Interviewer: What chemical problem does this site pose?

Designer: The target, the Clostridial hydrophobic W protein from Streptomycetaceae (possibly one domain of it), presents an exposed strand edge among hydrophobic and acidic side chains. A binder has to cover nonpolar surface while giving partners to the polar groups it shields from water. All structures and binding outcomes here are computed predictions, not measurements.

Interviewer: The target sequence is: MATGAASASAAPVNNTATSLANSAEALSGGAICYQAHVQKVGWQSVVCNGEVAGTTGQSLRLEALRIGVAGVGTVCAQAHIQKLGWQTPQCTSGDSDITIGTTGQSLAIQAVEVWRPTGGTIGANGHLHDIGWTGWVWGNDVLVGTVGQSIPMEAIELGVR

The starting minibinder, 85 residues long, is: MREARERAERLYRALQRHADRYGLAVEDGENDRGPFFSIVPAREDPPLGSAIHAFRVSSSPSDERLEAIFDEIAADFARRRARQQ

This is the structural model for those sequences.
């Protein structure tokens, strides 16, 4: 009766004005902070600078990712979503948080692309169902994941240099 | 087993055929769960940044499926190239 409705109406998304940019600003130097929305869990705690968002070894899809930055200029992100393909890019320079992916739709993020259009280096490492960690990639514009294979991403790490 | 190695080799060749059409290449990846393949820019082209478009080594997608996947991968690299100009 109500179990499907709880899944469809998902726990409140932590989209309030508590900014990941504020968390990033509290760290010295440039920083990136992010927060995963995970199947069955909902929003996890905020993590930063290479820490794992999402889960591994539990076959729980990563559904959405909020991102905030400080001291690194502009960061843009884009997710490839199960059934939907690539979303339109979202960008931030630290004035606001951005969100890629979806919540409440039971759709996985399959790939994530992040880049720094104002210069600098950004990195990503993705944990993919049945494949495992891709390994860190670093550059101005990096991508981890899969397209067209129905393979969910389960966890991600992001970093700036 | 020999069968798993042969399947992985067939996939590698199929990936390379499709990658060649777009100036892309196939690289081996490996982690604590084993090997996988990734699609990257060809070594001869300037780098477009770093990307890992991963494939399970045990998968057997049809040529039609691979064609669709590579259309998407190629479009991604084209967007990345456009950003850097």
């Amino acid at each position: 009766m109500a179990t499907g409705a709880a899944s469809a109406s998902a726990a409140p998304v932590n989209n309030t004005a508590t900014s990941l940019a504020n968390s990033a600003e509290a760290l010295s130097g440039g920083a990136i902070c992010y927060q995963a929305h995970v199947q069955k869990v909902g929003w996890q705690s905020v993590v930063c600078n290479g820490e794992v968002a999402g889960t591994t070894g539990q076959s729980l899809r990563l559904e959405a990712l909020r991102i905030g930055v400080a001291g690194v200029g502009t960061v843009c992100a884009q997710a490839h979503i199960q059934k939907l393909g690539w979303q339109t890019p979202q960008c931030t320079s630290g004035d606001s948080d951005i969100t890629i992916g979806t919540t409440g739709q039971s759709l996985a993020i399959q790939a994530v692309e992040v880049w720094r259009p104002t210069g600098g280096t950004i990195g990503a490492n993705g944990h993919l169902h049945d494949i495992g960690w891709t390994g860190w990639v670093w550059g101005n514009d990096v991508l981890v994941g899969t397209v067209g294979q129905s393979i969910p991403m389960e966890a991600i790490e992001l970093g700036v240099r | 087993m020999r069968e798993a190695r042969e399947r992985a080799e067939r996939l590698y060749r199929a990936l390379q055929r499709h990658a060649d059409r777009y100036g892309l290449a196939v690289e081996d990846g490996e982690n604590d769960r084993g090997p996988f393949f990734s699609i990257v820019p060809a070594r001869e082209d300037p780098p477009l940044g770093s990307a890992i478009h991963a494939f399970r080594v045990s998968s057997s997608p049809s040529d039609e499926r691979l064609e669709a996947i590579f259309d998407e991968i190629a479009a991604d690299f084209a967007r990345r190239r456009a950003r850097q100009q």

How do they meet?

Designer: The binder's third strand pairs with the backbone of target L143 and G145. Its loops and second strand lie around target I131, and its second helix reaches target E113 and D141.

Interviewer: Each round modifies the current lead, the best binder so far. What comes of R56→N, in a loop?

Designer: Predicted affinity increases, so N56 is kept. Arginine forms a salt bridge with target D130 and touches I131 and I151. Asparagine stays against I131 and hydrogen-bonds to the D130 backbone, while binder S50 loses some contacts. A short, neutral side chain may fit this target loop more easily.

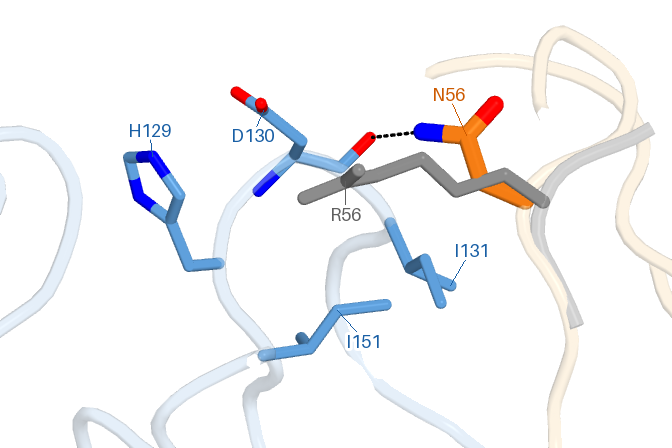
R56→N near target D130, I131 and I151, with the old side chain gray, the new one orange and target residues blue. Each close-up shows one of several predicted models, with close polar atoms joined by dashes; the discussion ignores those that don't recur across predictions.

Interviewer: And G49→R in a loop, with D76→N in the second helix?

Designer: The pair outperforms in silico and becomes the current lead. Position 49 has no stable target contact before or after. D76 puts a negative charge beside target E113, whereas N76 hydrogen-bonds to it. Relief of repulsion is a plausible reason, though neither replacement is tested alone.

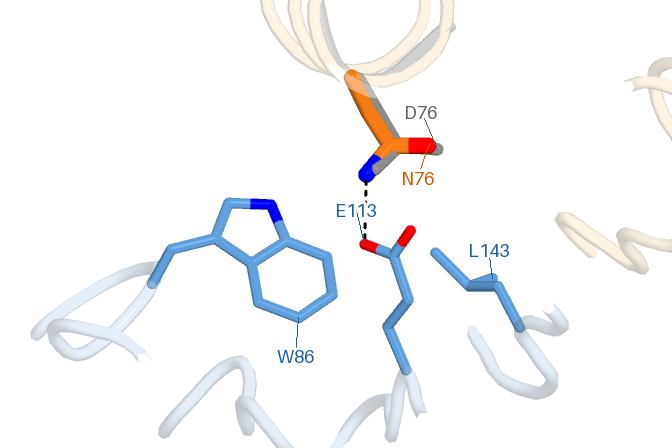
D76→N with target W86, E113 and L143.

Interviewer: What about I52→H in the third strand and I69→Y in the second helix?

Designer: Predicted affinity decreases sharply. H52 retains isoleucine's strand pairing and contacts with target T134 and V137, adding a hydrogen bond to the T134 backbone. Position 69 shifts from target G148 to V147, and binder A54 loses its backbone bond to target G145. Either replacement might distort the pairing.

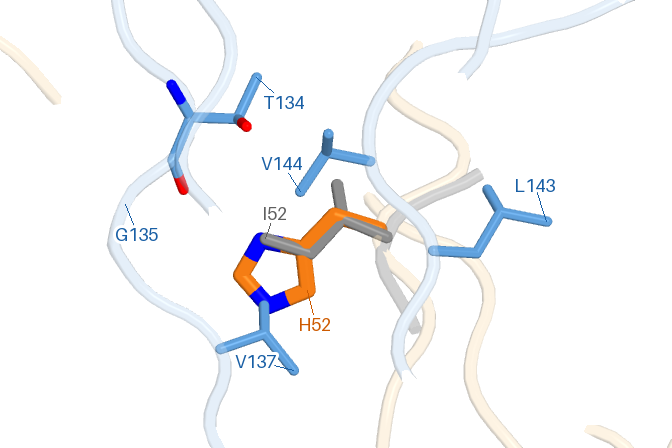
I52→H among target T134, V137 and L143.

Interviewer: How do N31→Q, A51→M and R83→Y fare?

Designer: They underperform heavily in silico. The longer Q31 loses the loop's hydrogen bonds to the backbone of target I131 and W133. On the helix, Y83 gives up arginine's salt bridges to target E113 and D141 and its contact with W115. Strand residue M51 gains packing against target D141 and L143, apparently too little to compensate.

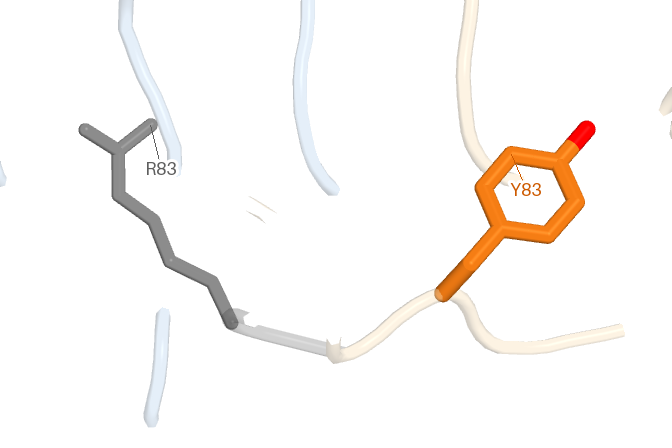
R83→Y, with the old binder overlaid on the new pose and no target residue near enough to draw.

Interviewer: What happens with A54→S and N56→D?

Designer: The combination is computed to be strongly unfavorable, and the binder cannot be placed reliably. In the current lead, A54's backbone bonds to target G145 and Q149. Serine might disturb that arrangement, or aspartate might repel target D130, but both ideas are conjecture.

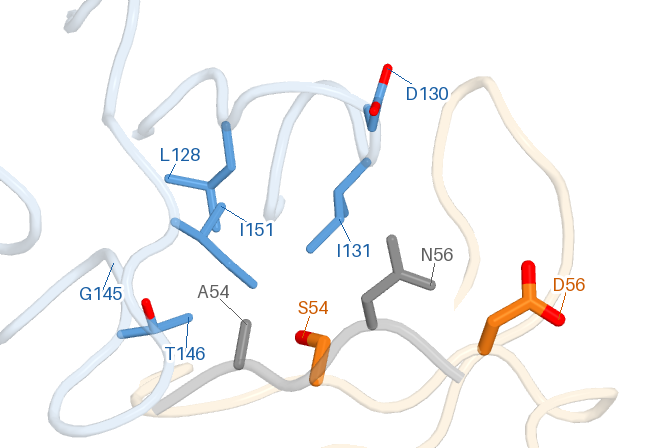
A54→S and N56→D near target D130, I131 and G145.

Interviewer: And the loop replacement S50→G?

Designer: Predicted affinity is essentially unchanged, so the current lead stands. Glycine loses serine's hydrogen bond to the target W138 backbone and its contact with V142, but keeps the backbone bond to L143. The side chain seems dispensable.

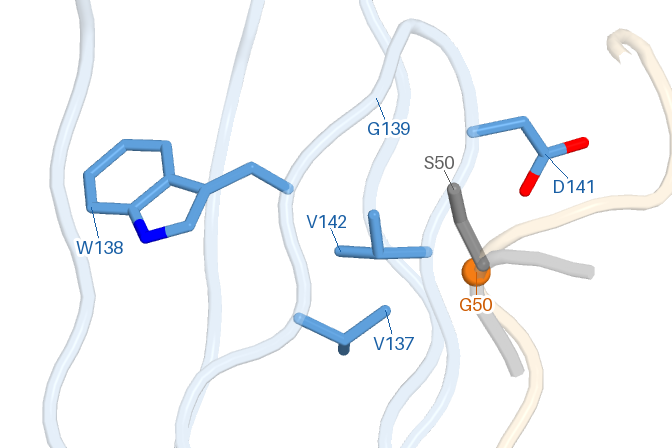
S50→G beside target W138 and V142.

Interviewer: What does F36→L do in the second strand?

Designer: It underperforms in silico. Phenylalanine spans target I131 and T134, while leucine reaches only T134. Although binder R33 picks up contact with I131, the broad ring probably covers this patch better.

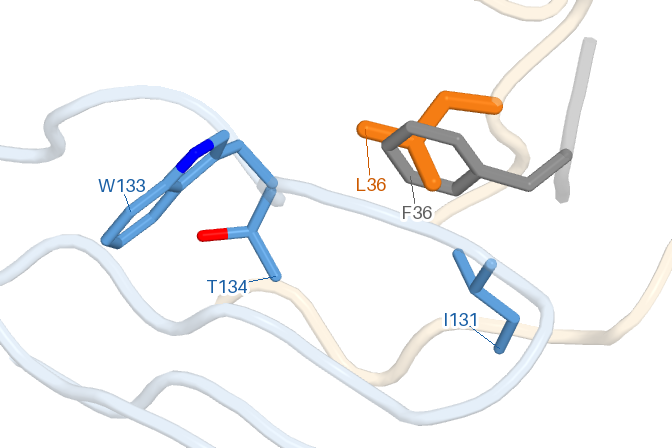
F36→L with target I131, W133 and T134.

Interviewer: Suppose M1→S, P35→K and S50→G come together?

Designer: Predicted affinity increases, and all three are carried forward. Neither the terminal position 1 nor strand position 35 makes a lasting target contact, and G50 again keeps its bond to target L143. Since S50→G alone is neutral, the gain presumably involves the others, but the contacts don't explain it.

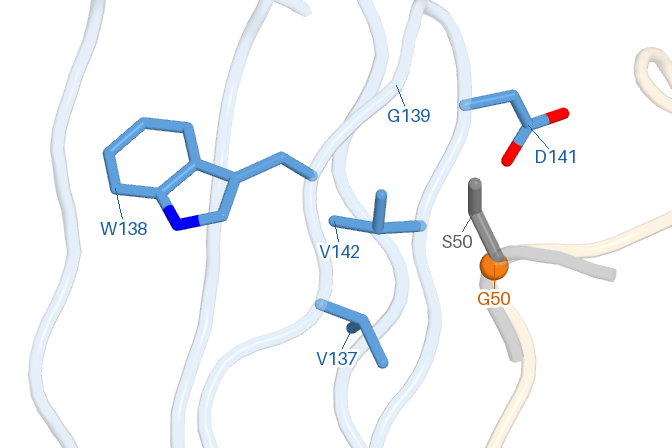
S50→G near target V137, W138 and D141.

Interviewer: How about R33→Y, in a loop?

Designer: That is computed to be unfavorable. Arginine rests against target G132, and tyrosine adds H127, D130 and I131. The wider contact doesn't explain the decline, although removing a positive charge near acidic D130 could contribute.

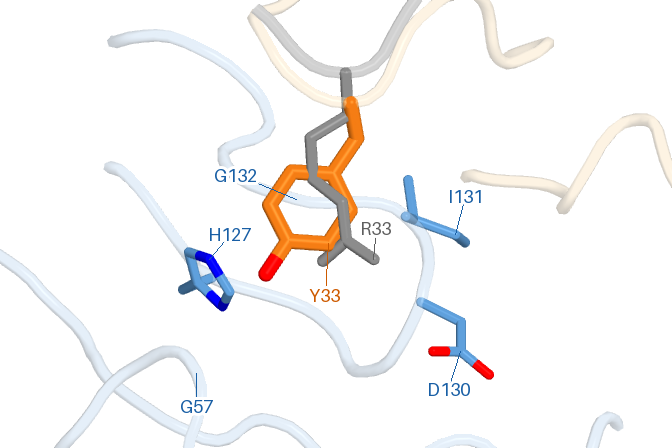
R33→Y among target H127, D130, I131 and G132.

Interviewer: And H53→F in the third strand, with R65→E in the second helix?

Designer: They roughly tie with the current lead in silico and are not kept. Phenylalanine preserves histidine's contact with target L143 and adds V147, while E65 loses a glancing contact with target G148. The effects may be small, or may cancel.

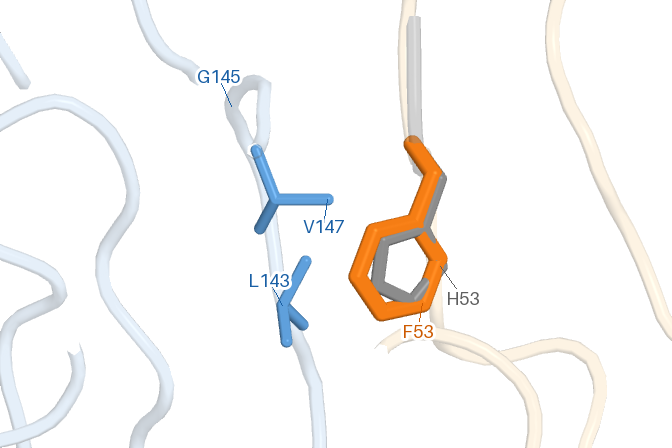
H53→F with target L143, G145 and V147.

Interviewer: What follows from R49→H, G50→P and A54→G?

Designer: A large decrease in predicted affinity. H49 gains contacts along target G139 to D141, and G54 keeps alanine's backbone bonds. P50 touches target V137 but loses the bond to L143. Proline lacks an amide hydrogen and glycine makes strands more flexible, so either could undermine the pairing.

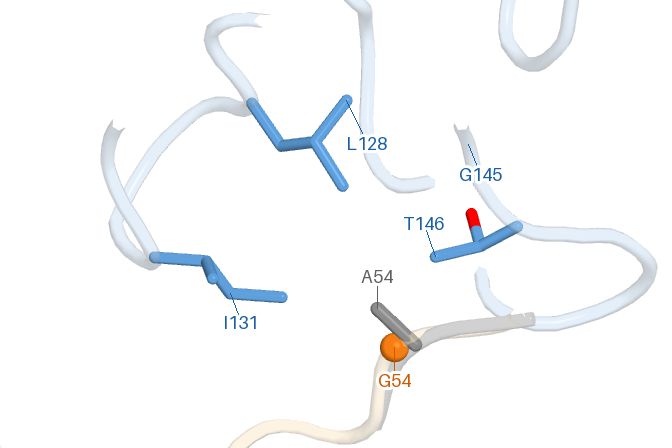
A54→G near target L128, I131 and G145.

Interviewer: What of R49→L, with R79→W and R80→Y in the second helix?

Designer: This variant underperforms by a wide margin in silico, with no trustworthy binding geometry. R49 and R79 only graze the target in the current lead, but R80 forms salt bridges with target E113 and D141. Losing those is a reasonable suspect, although three positive charges disappear at once.

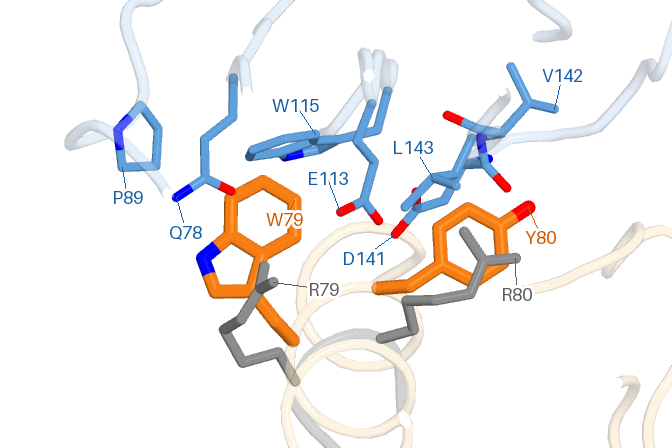
R80→Y and R79→W overlaid on the earlier design's pose, near target E113, W115 and D141.

Interviewer: And G29→K in the first strand, with R80→K?

Designer: The pair is computed to be favorable and joins the current lead. K29 brushes target T134. K80 keeps arginine's salt bridge and hydrogen bond to target D141 but lets go of E113, and binder Q84 gains a hydrogen bond to target N140. Lysine seems sufficient here, though the gain can't be assigned to one replacement.

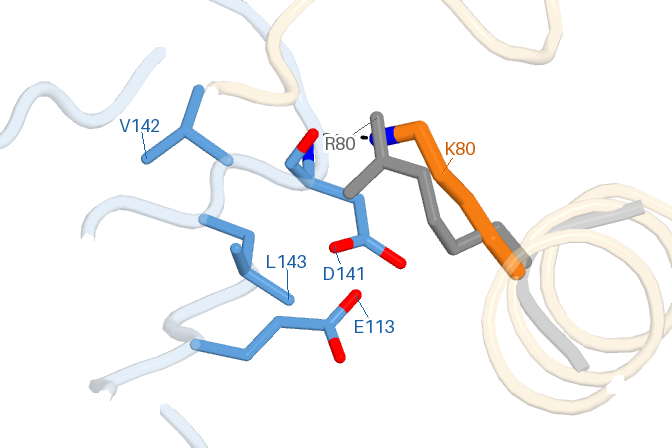
R80→K beside target E113 and D141.

Interviewer: How does F55→L fare in the third strand?

Designer: Predicted affinity decreases. Both side chains lie against target Q149, so the contacts offer no clear reason. A flat ring may cover the glutamine better.

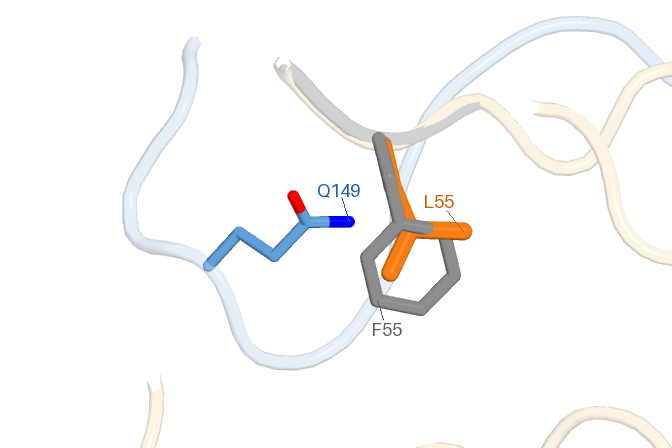
F55→L with target Q149.

Interviewer: What about A51→V and R83→K?

Designer: They are computed to be about neutral, and the current lead stays. Valine rests more fully on target L143. K83 keeps the salt bridges to target E113 and D141 and the contact with W115, but loses the hydrogen bond to target Q78, while binder K80 loses its salt bridge. Gains and losses may balance.

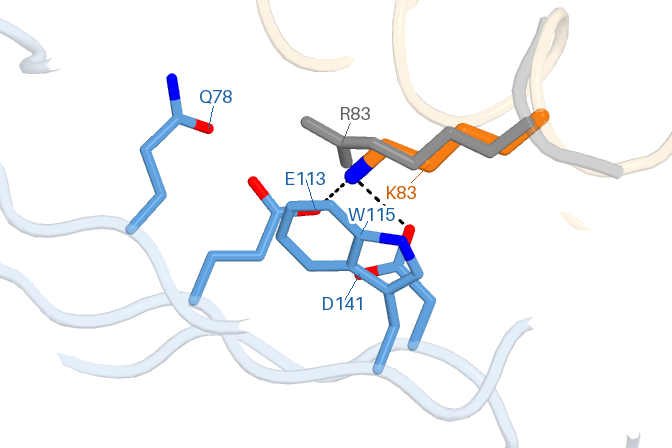
R83→K among target Q78, E113, W115 and D141.

Interviewer: And I73→F, in the second helix?

Designer: It underperforms severely in silico. Either residue only skims target V147, which leaves the drop unexplained. The larger ring might disrupt how the helix packs within the binder.

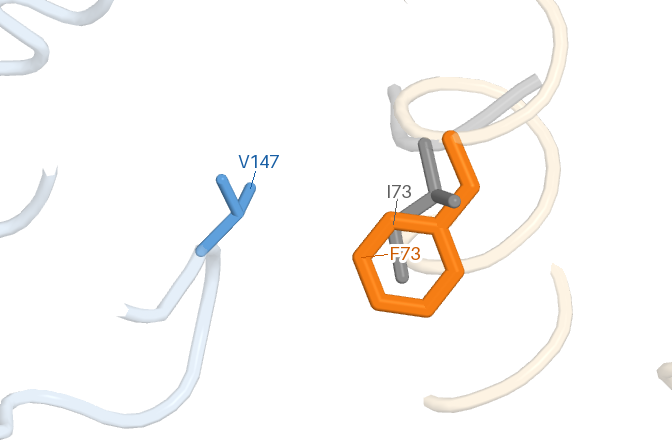
I73→F near target V147.

Interviewer: Which design comes out best overall?

Designer: The one carrying M1→S, G29→K, P35→K, G49→R, S50→G, R56→N, D76→N and R80→K, which far outperforms the start in silico.

Its sequence is: SREARERAERLYRALQRHADRYGLAVEDKENDRGKFFSIVPAREDPPLRGAIHAFNVSSSPSDERLEAIFDEIAANFARKRARQQ

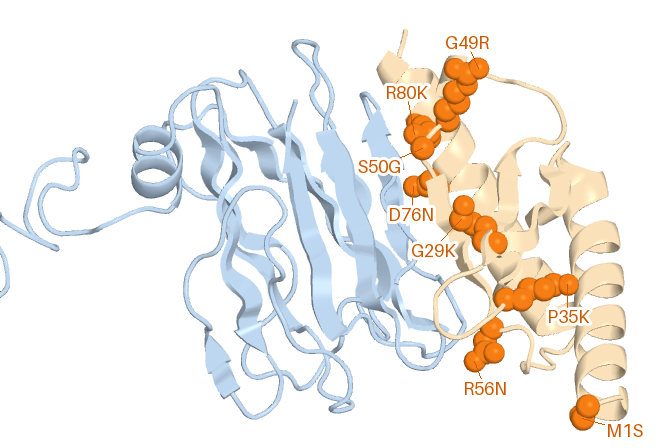
The final complex, with the target pale blue, the binder pale orange and side chains that differ from the start as orange spheres.

Interviewer: So what does this target want from a binder?

Designer: The predictions favor backbone pairing from binder positions 50, 52 and 54 to target L143 and G145, with a small residue at 50, isoleucine at 52 and alanine at 54. Around that, they favor phenylalanine at 36 and 55, and asparagine at 31 and 56 beside target I131. Facing target E113 and D141, they favor a neutral hydrogen-bonding residue at 76 and positive charges at 80 and 83.

They disfavor leucine at 36 or 55, tyrosine at 33 and phenylalanine at 73, each tested alone. On the weaker evidence of combined replacements, they also argue against proline at 50, an acid at 56 or 76, and tyrosine at 80 or 83. Overall, they favor intact backbone pairing and matched charges over extra side-chain contact.